The target is a sulfurtransferase from Gammaproteobacteria.

Target sequence: MVLGIHDDDETKAFHDWTEAQAEALAQKMGLSLSDAHWQVIKFLRVQFENTGPSSRAHEVAEGLEERFAAEGGLKYLYRLFPGGPVTQGCQLAGVPVPPDSTNPSFGSVA

Starting minibinder: QQAAEEYTEEERAFFQRMARDMAAYMQAFMEAEAAEAQHHGGGPRRQRRQRFLRFFRRFLRILRRYRRQ

Folding the sequences together gives this model.
């Protein structure tokens, strides 16, 4: 831990995470967590352990699509997480949401 | 294919989310490629690009079917 401030908060959140916290957050999102949701959440936690907090959104999304391709890939993932499998999945998994996972165009929609 | 014109509001919102995410993922990939300057040339970088393009084409295929339907 060289600079505790950029790793400690994310590492602490990851280690302090509980399934009860994920359930409570899912309820606020309007999601009922099935076994399928838990498979995605646990995959994202393993991925964070392997790659750390610097994963880019496309890398997370690619991993998800590849892991769950047999179940239907992107269609399956967006059915489970209508707000976006990267955004909602990472929030529920207690891992950092990649900063580039949201729409870059903000403020005005024509 | 006729079923696509009967999208619910939930399906339409999911569709819009996918389109926004696709744009964000392309931007993130382009920035990563530009920022690297140089990695090992050859295989790993080409494999990452191939992986992303395959993923991106799948995204696009899904969105085109939903738009047409």
């Amino acid at each position: 831990m060289v600079l505790g401030i950029h790793d400690d908060d994310e590492t602490k959140a990851f280690h302090d995470w509980t399934e009860a916290q994920a359930e409570a957050l899912a309820q606020k999102m309007g999601l009922s967590l099935s076994d399928a949701h838990w498979q995605v959440i646990k995959f994202l936690r393993v991925q964070f352990e392997n790659t750390g907090p610097s994963s880019r959104a496309h890398e997370v999304a690619e991993g998800l699509e590849e892991r769950f391709a047999a179940e239907g890939g992107l269609k399956y993932l967006y059915r489970l997480f209508p707000g976006g499998p990267v955004t909602q999945g990472c929030q529920l998994a207690g891992v950092p949401v990649p900063p580039d996972s949201t729409n870059p165009s903000f403020g005005s929609v024509a | 294919q006729q079923a696509a014109e009967e999208y619910t509001e939930e399906e339409r919102a999911f569709f819009q989310r996918m389109a926004r995410d696709m744009a964000a993922y392309m931007q993130a990939f382009m920035e990563a490629e530009a920022a690297e300057a140089q990695h090992h040339g050859g295989g790993p970088r080409r494999q990452r690009r191939q992986r992303f393009l395959r993923f991106f084409r799948r995204f696009l295929r899904i969105l085109r079917r939903y738009r047409r339907q």

All structures and outcomes here are computed predictions, and none has been tested experimentally.

The first mutant, with leucine in place of the binder's Ala24, Ala28 and Glu31, is predicted to be a poorer binder than the starting design, our initial template. In the template's helix 1, Ala28 rests against target Asp100, Ala24 grazes target Asp100 and Thr102, and Glu31 just reaches target Arg56. The mutant cannot be placed reliably on the target. Leucine may be too bulky where the alanines sit, but no single substitution can be blamed.

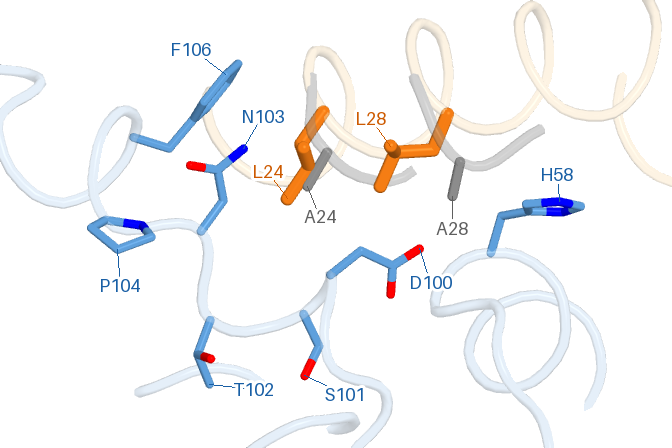
Leucine in place of Ala24 and Ala28 near target Asp100 and Thr102, with old side chains gray, new ones orange and target residues blue. Only one of the repeated predictions is pictured each time, with dashes for its possible hydrogen bonds; the description keeps to bonds found in a majority of the models.

Predicted binding verdict for leucine in place of Tyr25, tyrosine in place of Arg51 and leucine in place of Phe59: worsened. Binder Tyr25 normally covers target Ala57, His58 and Ala61, Arg51 forms salt bridges with target Glu62 and Glu66, and Phe59 meets target Leu74. No dependable pose emerges, so the loss of aromatic surface and charge pairing is only a plausible cause.

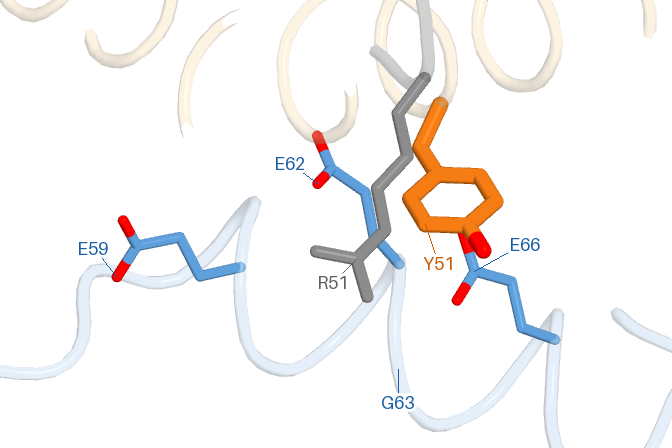
Tyrosine in place of Arg51, overlaid on the template's pose near target Glu62 and Glu66.

Tyrosine in place of Arg58, proline in place of Phe59 and valine in place of Ile62 yield a binder expected to grip less firmly than the template. Arg58 originally pairs with target Glu65, while the other two lean on target Leu74. The mutant's placement is uncertain. Proline could disrupt helix 2, though its effect is not isolated.

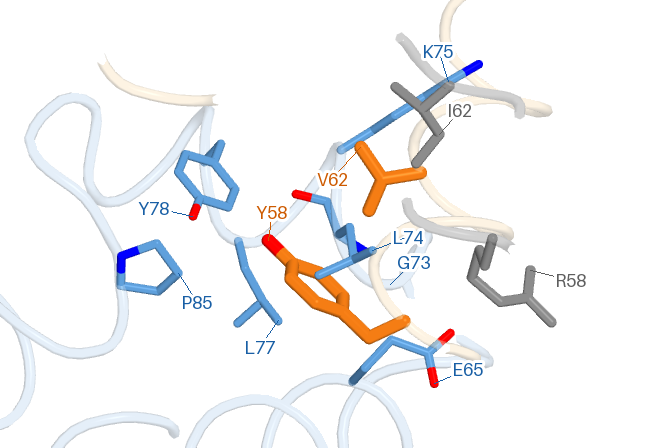
Tyrosine in place of Arg58 and valine in place of Ile62, overlaid on the template's pose near target Glu65, Leu74 and Lys75.

Glutamine in place of Arg17 is a probable improvement in predicted binding, and a large one. Either side chain lies against target Gly83, but binder Phe14 now also packs against target Arg79. Removing a positive charge may let this part of helix 1 settle nearer that arginine. This mutant becomes the template.

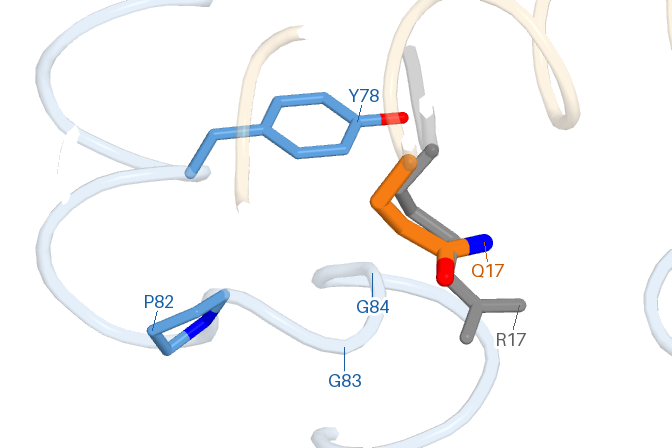
Glutamine in place of Arg17, with target Tyr78, Pro82, Gly83 and Gly84.

Next is tryptophan in place of Phe52, which is predicted to bind far more weakly than the template. Phenylalanine sits against target His58, whereas tryptophan reaches target Glu62 as well, and binder Tyr25 picks up target Ser101. These added contacts do not explain the drop, although the larger ring may fit awkwardly. Phe52 stays.

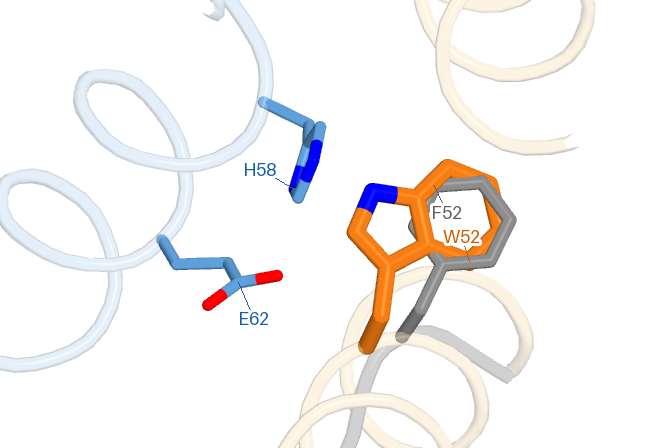
Tryptophan in place of Phe52, beside target His58 and Glu62.

The mutant with glutamine in place of Glu10 behaves as a compromised binder in the prediction. Glutamate only skims target Arg79, while glutamine lies against target Pro82. The negative charge may be worth more than that packing, since attraction to an arginine does not require close contact.

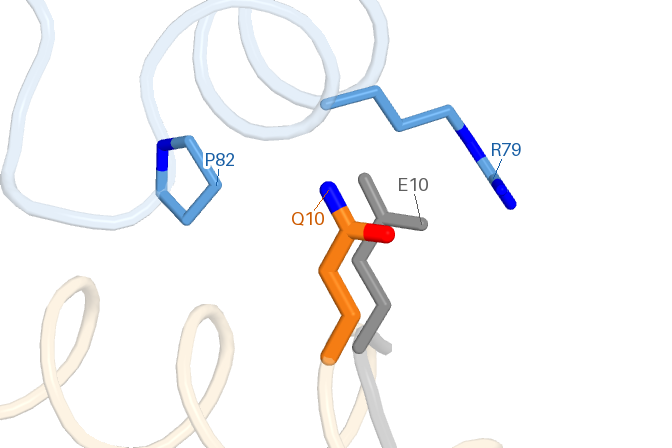
Glutamine in place of Glu10, with target Arg79 and Pro82.

For tyrosine in place of Ala32, the computed verdict is worse binding. Alanine makes only glancing contact with target Arg56 in this template, and tyrosine packs properly against it. That looks helpful, so the contacts leave the loss unexplained.

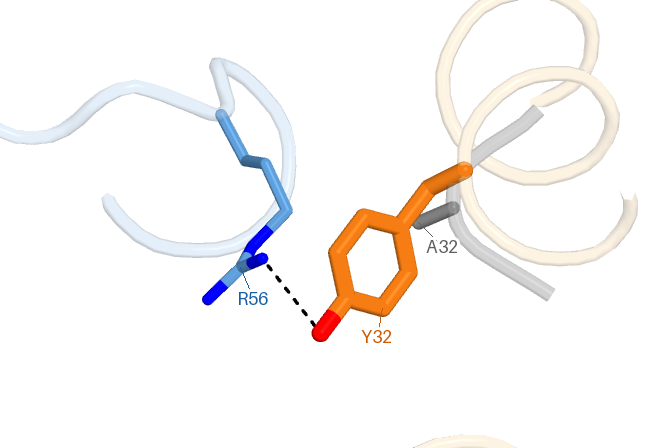
Tyrosine in place of Ala32, beside target Arg56.

Leucine in place of Ile62 yields a binder predicted to hold the target more firmly. Both isomers contact target Leu74 and Lys75, so the difference probably lies in shape. Leucine branches farther from the backbone, which suits a helix and may let it nestle better against these residues. The substitution joins the template.

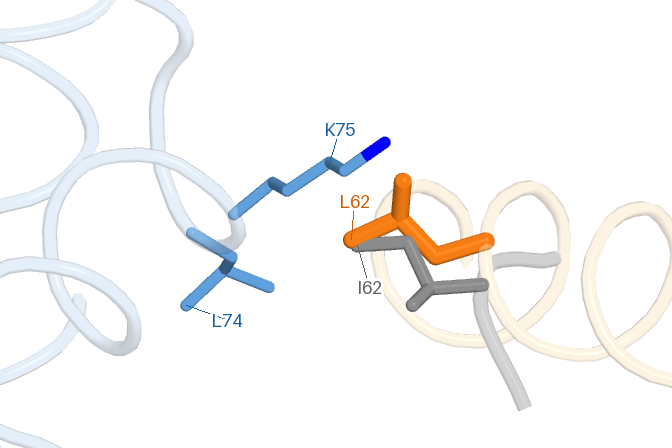
Leucine in place of Ile62, with target Leu74 and Lys75.

Proline in place of Ala23 is a probable impairment, with a large fall in predicted binding. Ala23 has no lasting contact with the target, yet the mutant loses any well-defined pose. Proline cannot donate a backbone hydrogen bond and likely distorts helix 1 between binder Asp21 and Tyr25, both interface residues.

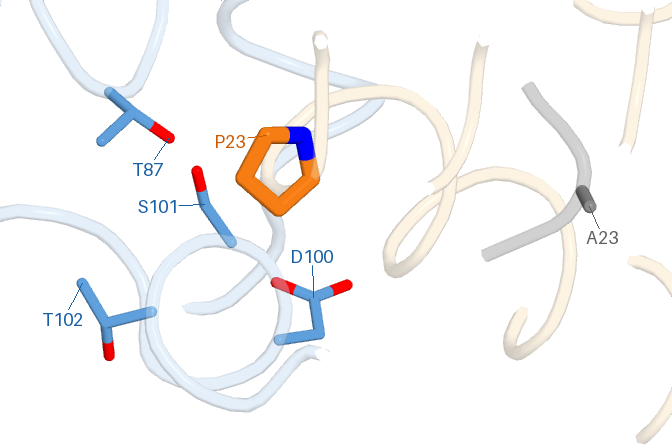
Proline in place of Ala23, overlaid on the template's pose with target Thr87, Asp100, Ser101 and Thr102.

With leucine in place of Gln2, the mutant is expected to bind about as strongly as the template. Neither residue, in the binder's N-terminal loop, engages the target consistently, which fits the indifference. Gln2 is retained.

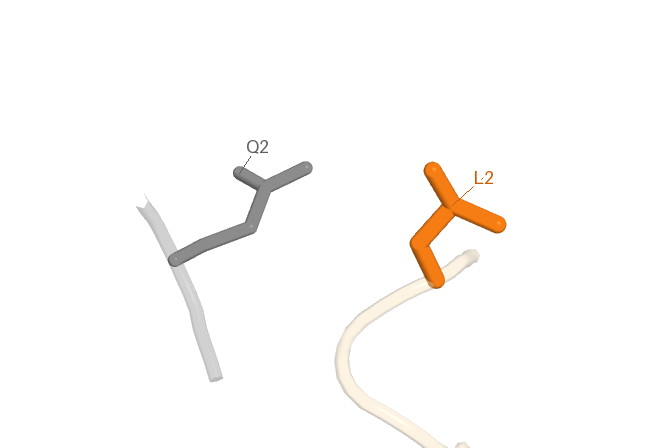
Leucine in place of Gln2, with the template overlaid on the mutant's pose and no target residue near enough to draw.

A mutant carrying phenylalanine in place of Tyr7 and methionine in place of both Ala32 and Phe56 is modelled as a weaker binder. Position 7 gives up a faint contact with target Lys75, position 32 stays on target Arg56, and position 56 remains uninvolved. Elsewhere, binder Phe59 gains packing against target Leu74 and Tyr78, while binder Met22 loses target Leu74 and binder Phe52 loses target Glu62. The exchange may be unfavorable, but it cannot be traced to one substitution.

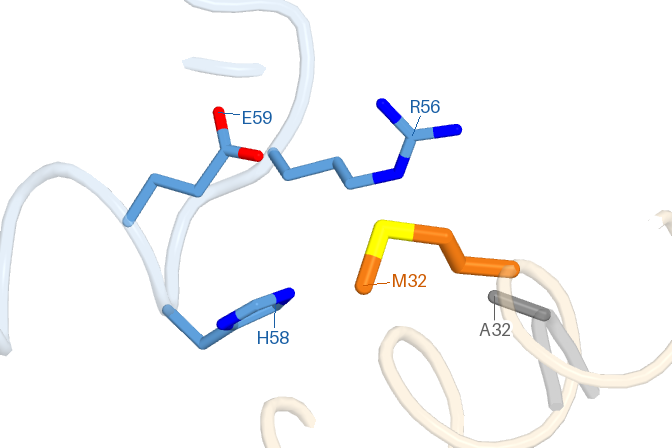
Methionine in place of Ala32, with target Arg56, His58 and Glu59.

Predicted binding verdict for histidine in place of Phe14: much worse. Phenylalanine occupies a patch formed by target Lys75, Tyr78, Arg79 and Pro82, and with histidine no convincing complex forms. The rings and the hydrocarbon stems of the basic residues probably need a more hydrophobic partner than a small, polar imidazole.

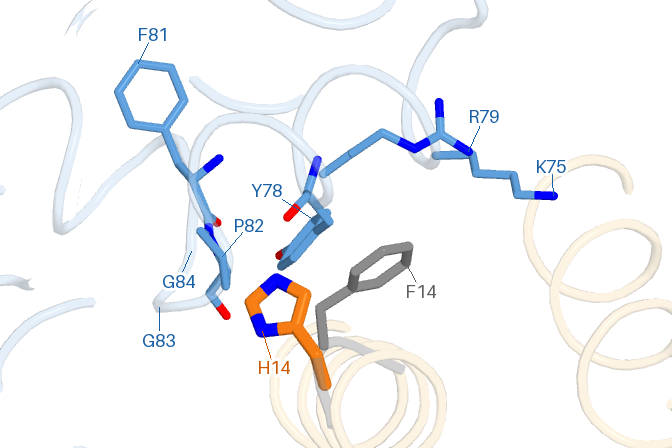
Histidine in place of Phe14, overlaid on the template's pose among target Lys75, Tyr78, Arg79 and Pro82.

Glycine in place of Ala23 yields a binder whose predicted grip is about as firm as the template's. Neither residue holds a target contact. Tolerance of glycine suggests that proline's problem here is backbone distortion, with alanine's methyl group mattering little. The template keeps alanine.

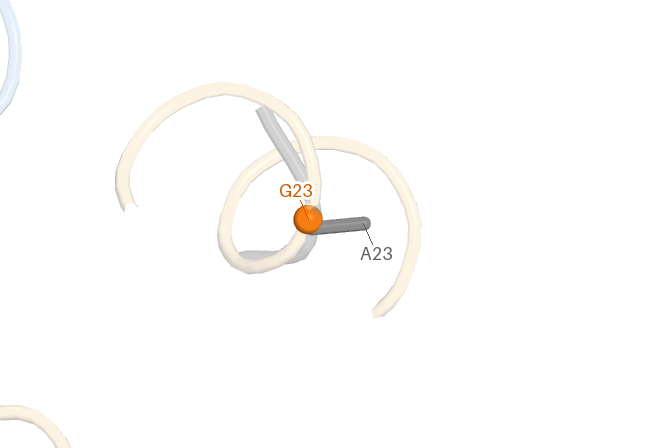
Glycine in place of Ala23, with no target residue near enough to draw.

Asparagine in place of Leu62 is a probable impairment, and the computed loss is large. Where leucine presses against target Leu74 and Lys75, asparagine only brushes Leu74. A polar amide seems a poor match for this nonpolar contact.

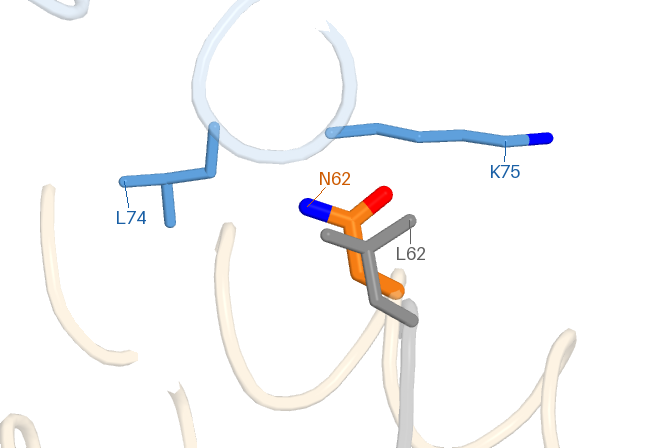
Asparagine in place of Leu62, beside target Leu74 and Lys75.

Now take phenylalanine in place of Ala32, which is predicted to bind about as strongly as the template. Both residues rest on target Arg56, so the ring brings no evident benefit and is not adopted. Tyrosine's poorer showing might reflect its hydroxyl, though the templates also differ at position 62.

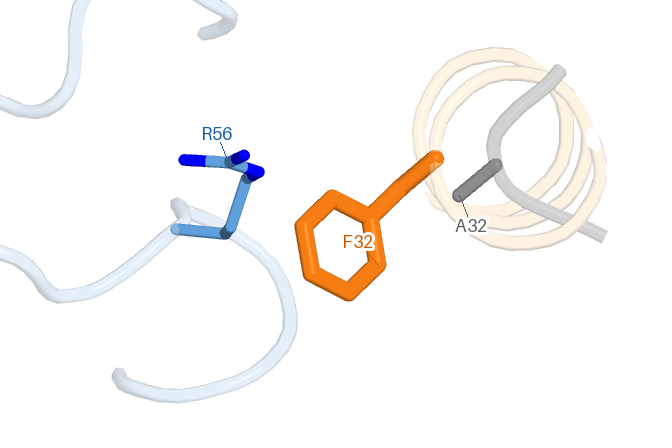
Phenylalanine in place of Ala32, beside target Arg56.

The mutant with glycine in place of Arg58 behaves as roughly the template's equal in the prediction. Packing and a salt bridge with target Glu65 disappear, while binder Glu36 gains a salt bridge to target Arg56. The new pair may compensate, or the old one may contribute little. Arg58 stays.

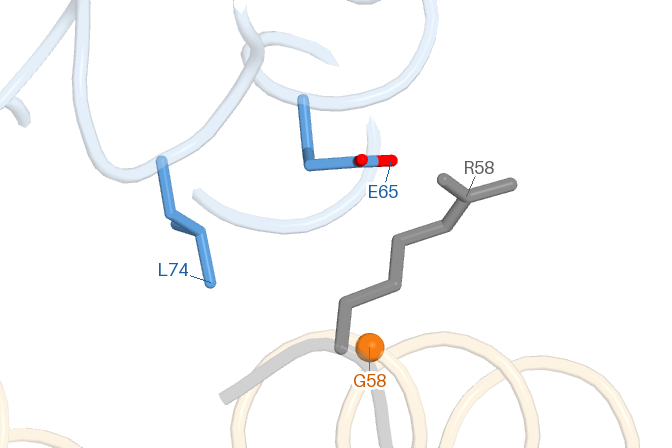
Glycine in place of Arg58, with target Glu65 and Leu74.

For leucine in place of both Phe14 and Gln27, plus threonine in place of Leu62, the predicted verdict is weaker binding. Leu14 keeps only Pro82 of its target patch, Thr62 hardly reaches target Leu74 and Lys75, and position 27 stays out of contact. Binder Gln17 gains a hydrogen bond to the backbone of target Gly83, and binder Phe59 gains target Leu74 and Tyr78, but binder Met22 loses Leu74. Thinner packing at 14 and 62 is a likely cause, though neither is isolated.

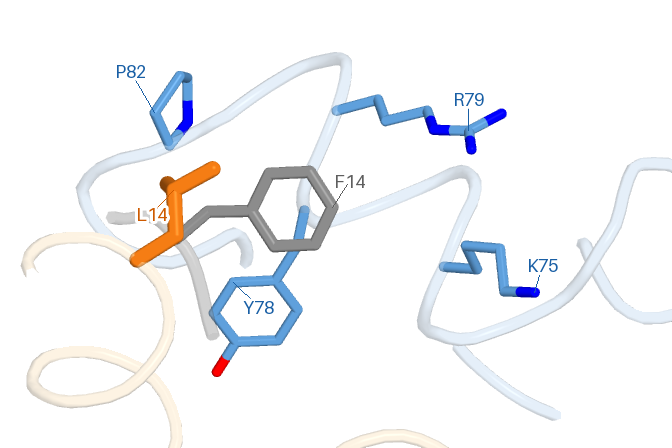
Leucine in place of Phe14, with target Lys75, Tyr78, Arg79 and Pro82.

Tyrosine in place of Phe59 yields a binder expected to grip about as firmly as the template. Either ring merely grazes target Leu74, so the hydroxyl seems to matter little. Binder Arg51 adds packing against target Glu66 without clear benefit, and the template is unchanged.

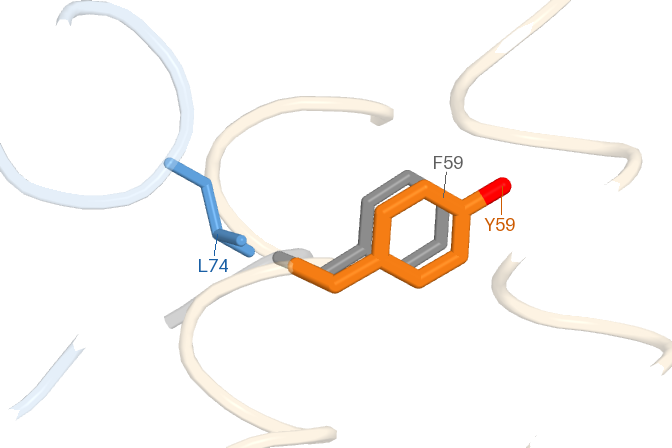
Tyrosine in place of Phe59, beside target Leu74.

Arginine in place of Glu5, aspartate in place of Glu11 and tryptophan in place of Phe14 together give a probable improvement in modelled binding. Position 5 makes no lasting contact either way. Glu11 only skims target Lys75, whereas Asp11 forms a salt bridge with target Arg79. Trp14 covers the same target Lys75, Tyr78, Arg79 and Pro82 as phenylalanine, with a broader ring. The charge pair, the ring or both could be responsible, and all three substitutions are kept.

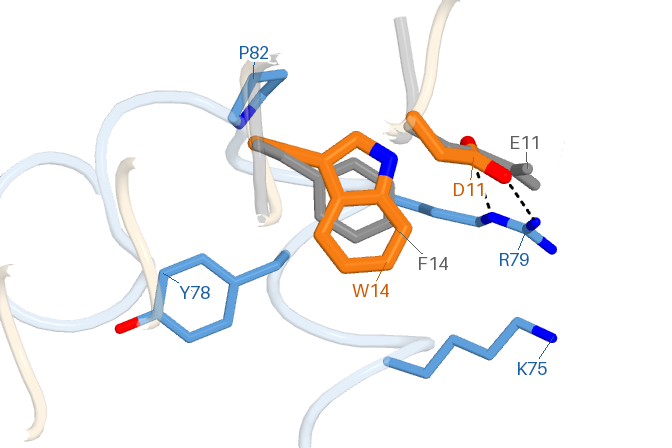
Tryptophan in place of Phe14 and aspartate in place of Glu11, with target Lys75, Tyr78, Arg79 and Pro82.

That mutant is the best design overall. It differs from the start by Arg5, Asp11, Trp14, Gln17 and Leu62, has a confidently modelled interface, and is predicted to bind far better.

Final sequence: QQAAREYTEEDRAWFQQMARDMAAYMQAFMEAEAAEAQHHGGGPRRQRRQRFLRFFRRFLRLLRRYRRQ

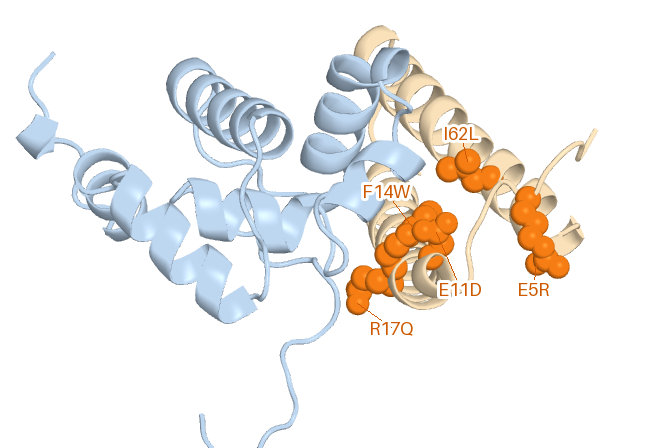
The final complex, with the target pale blue, the binder pale orange and side chains that differ from the start as orange spheres.

Against this target, the predictions favor a large hydrophobic aromatic at binder position 14, facing target Lys75, Tyr78, Arg79 and Pro82, and leucine at 62 against target Leu74. They prefer glutamine to arginine at 17, beside target Gly83. Acidic residues near target Arg79 also look useful, with direct support for binder Glu10 and only combined evidence for Asp11.

The rest of the modelled interface includes binder Met18 and Asp21 on target Tyr78, binder Met22 and Phe55 on target Leu74, binder Tyr25, Phe29 and Phe52 around target His58, and binder Arg51 paired with target Glu62 and Glu66. These are sensible to preserve, although most are not tested individually. The predictions disfavor proline within the helices, histidine at 14, a small polar residue at 62, tryptophan at 52 and tyrosine at 32, even though those last two add contact with the target.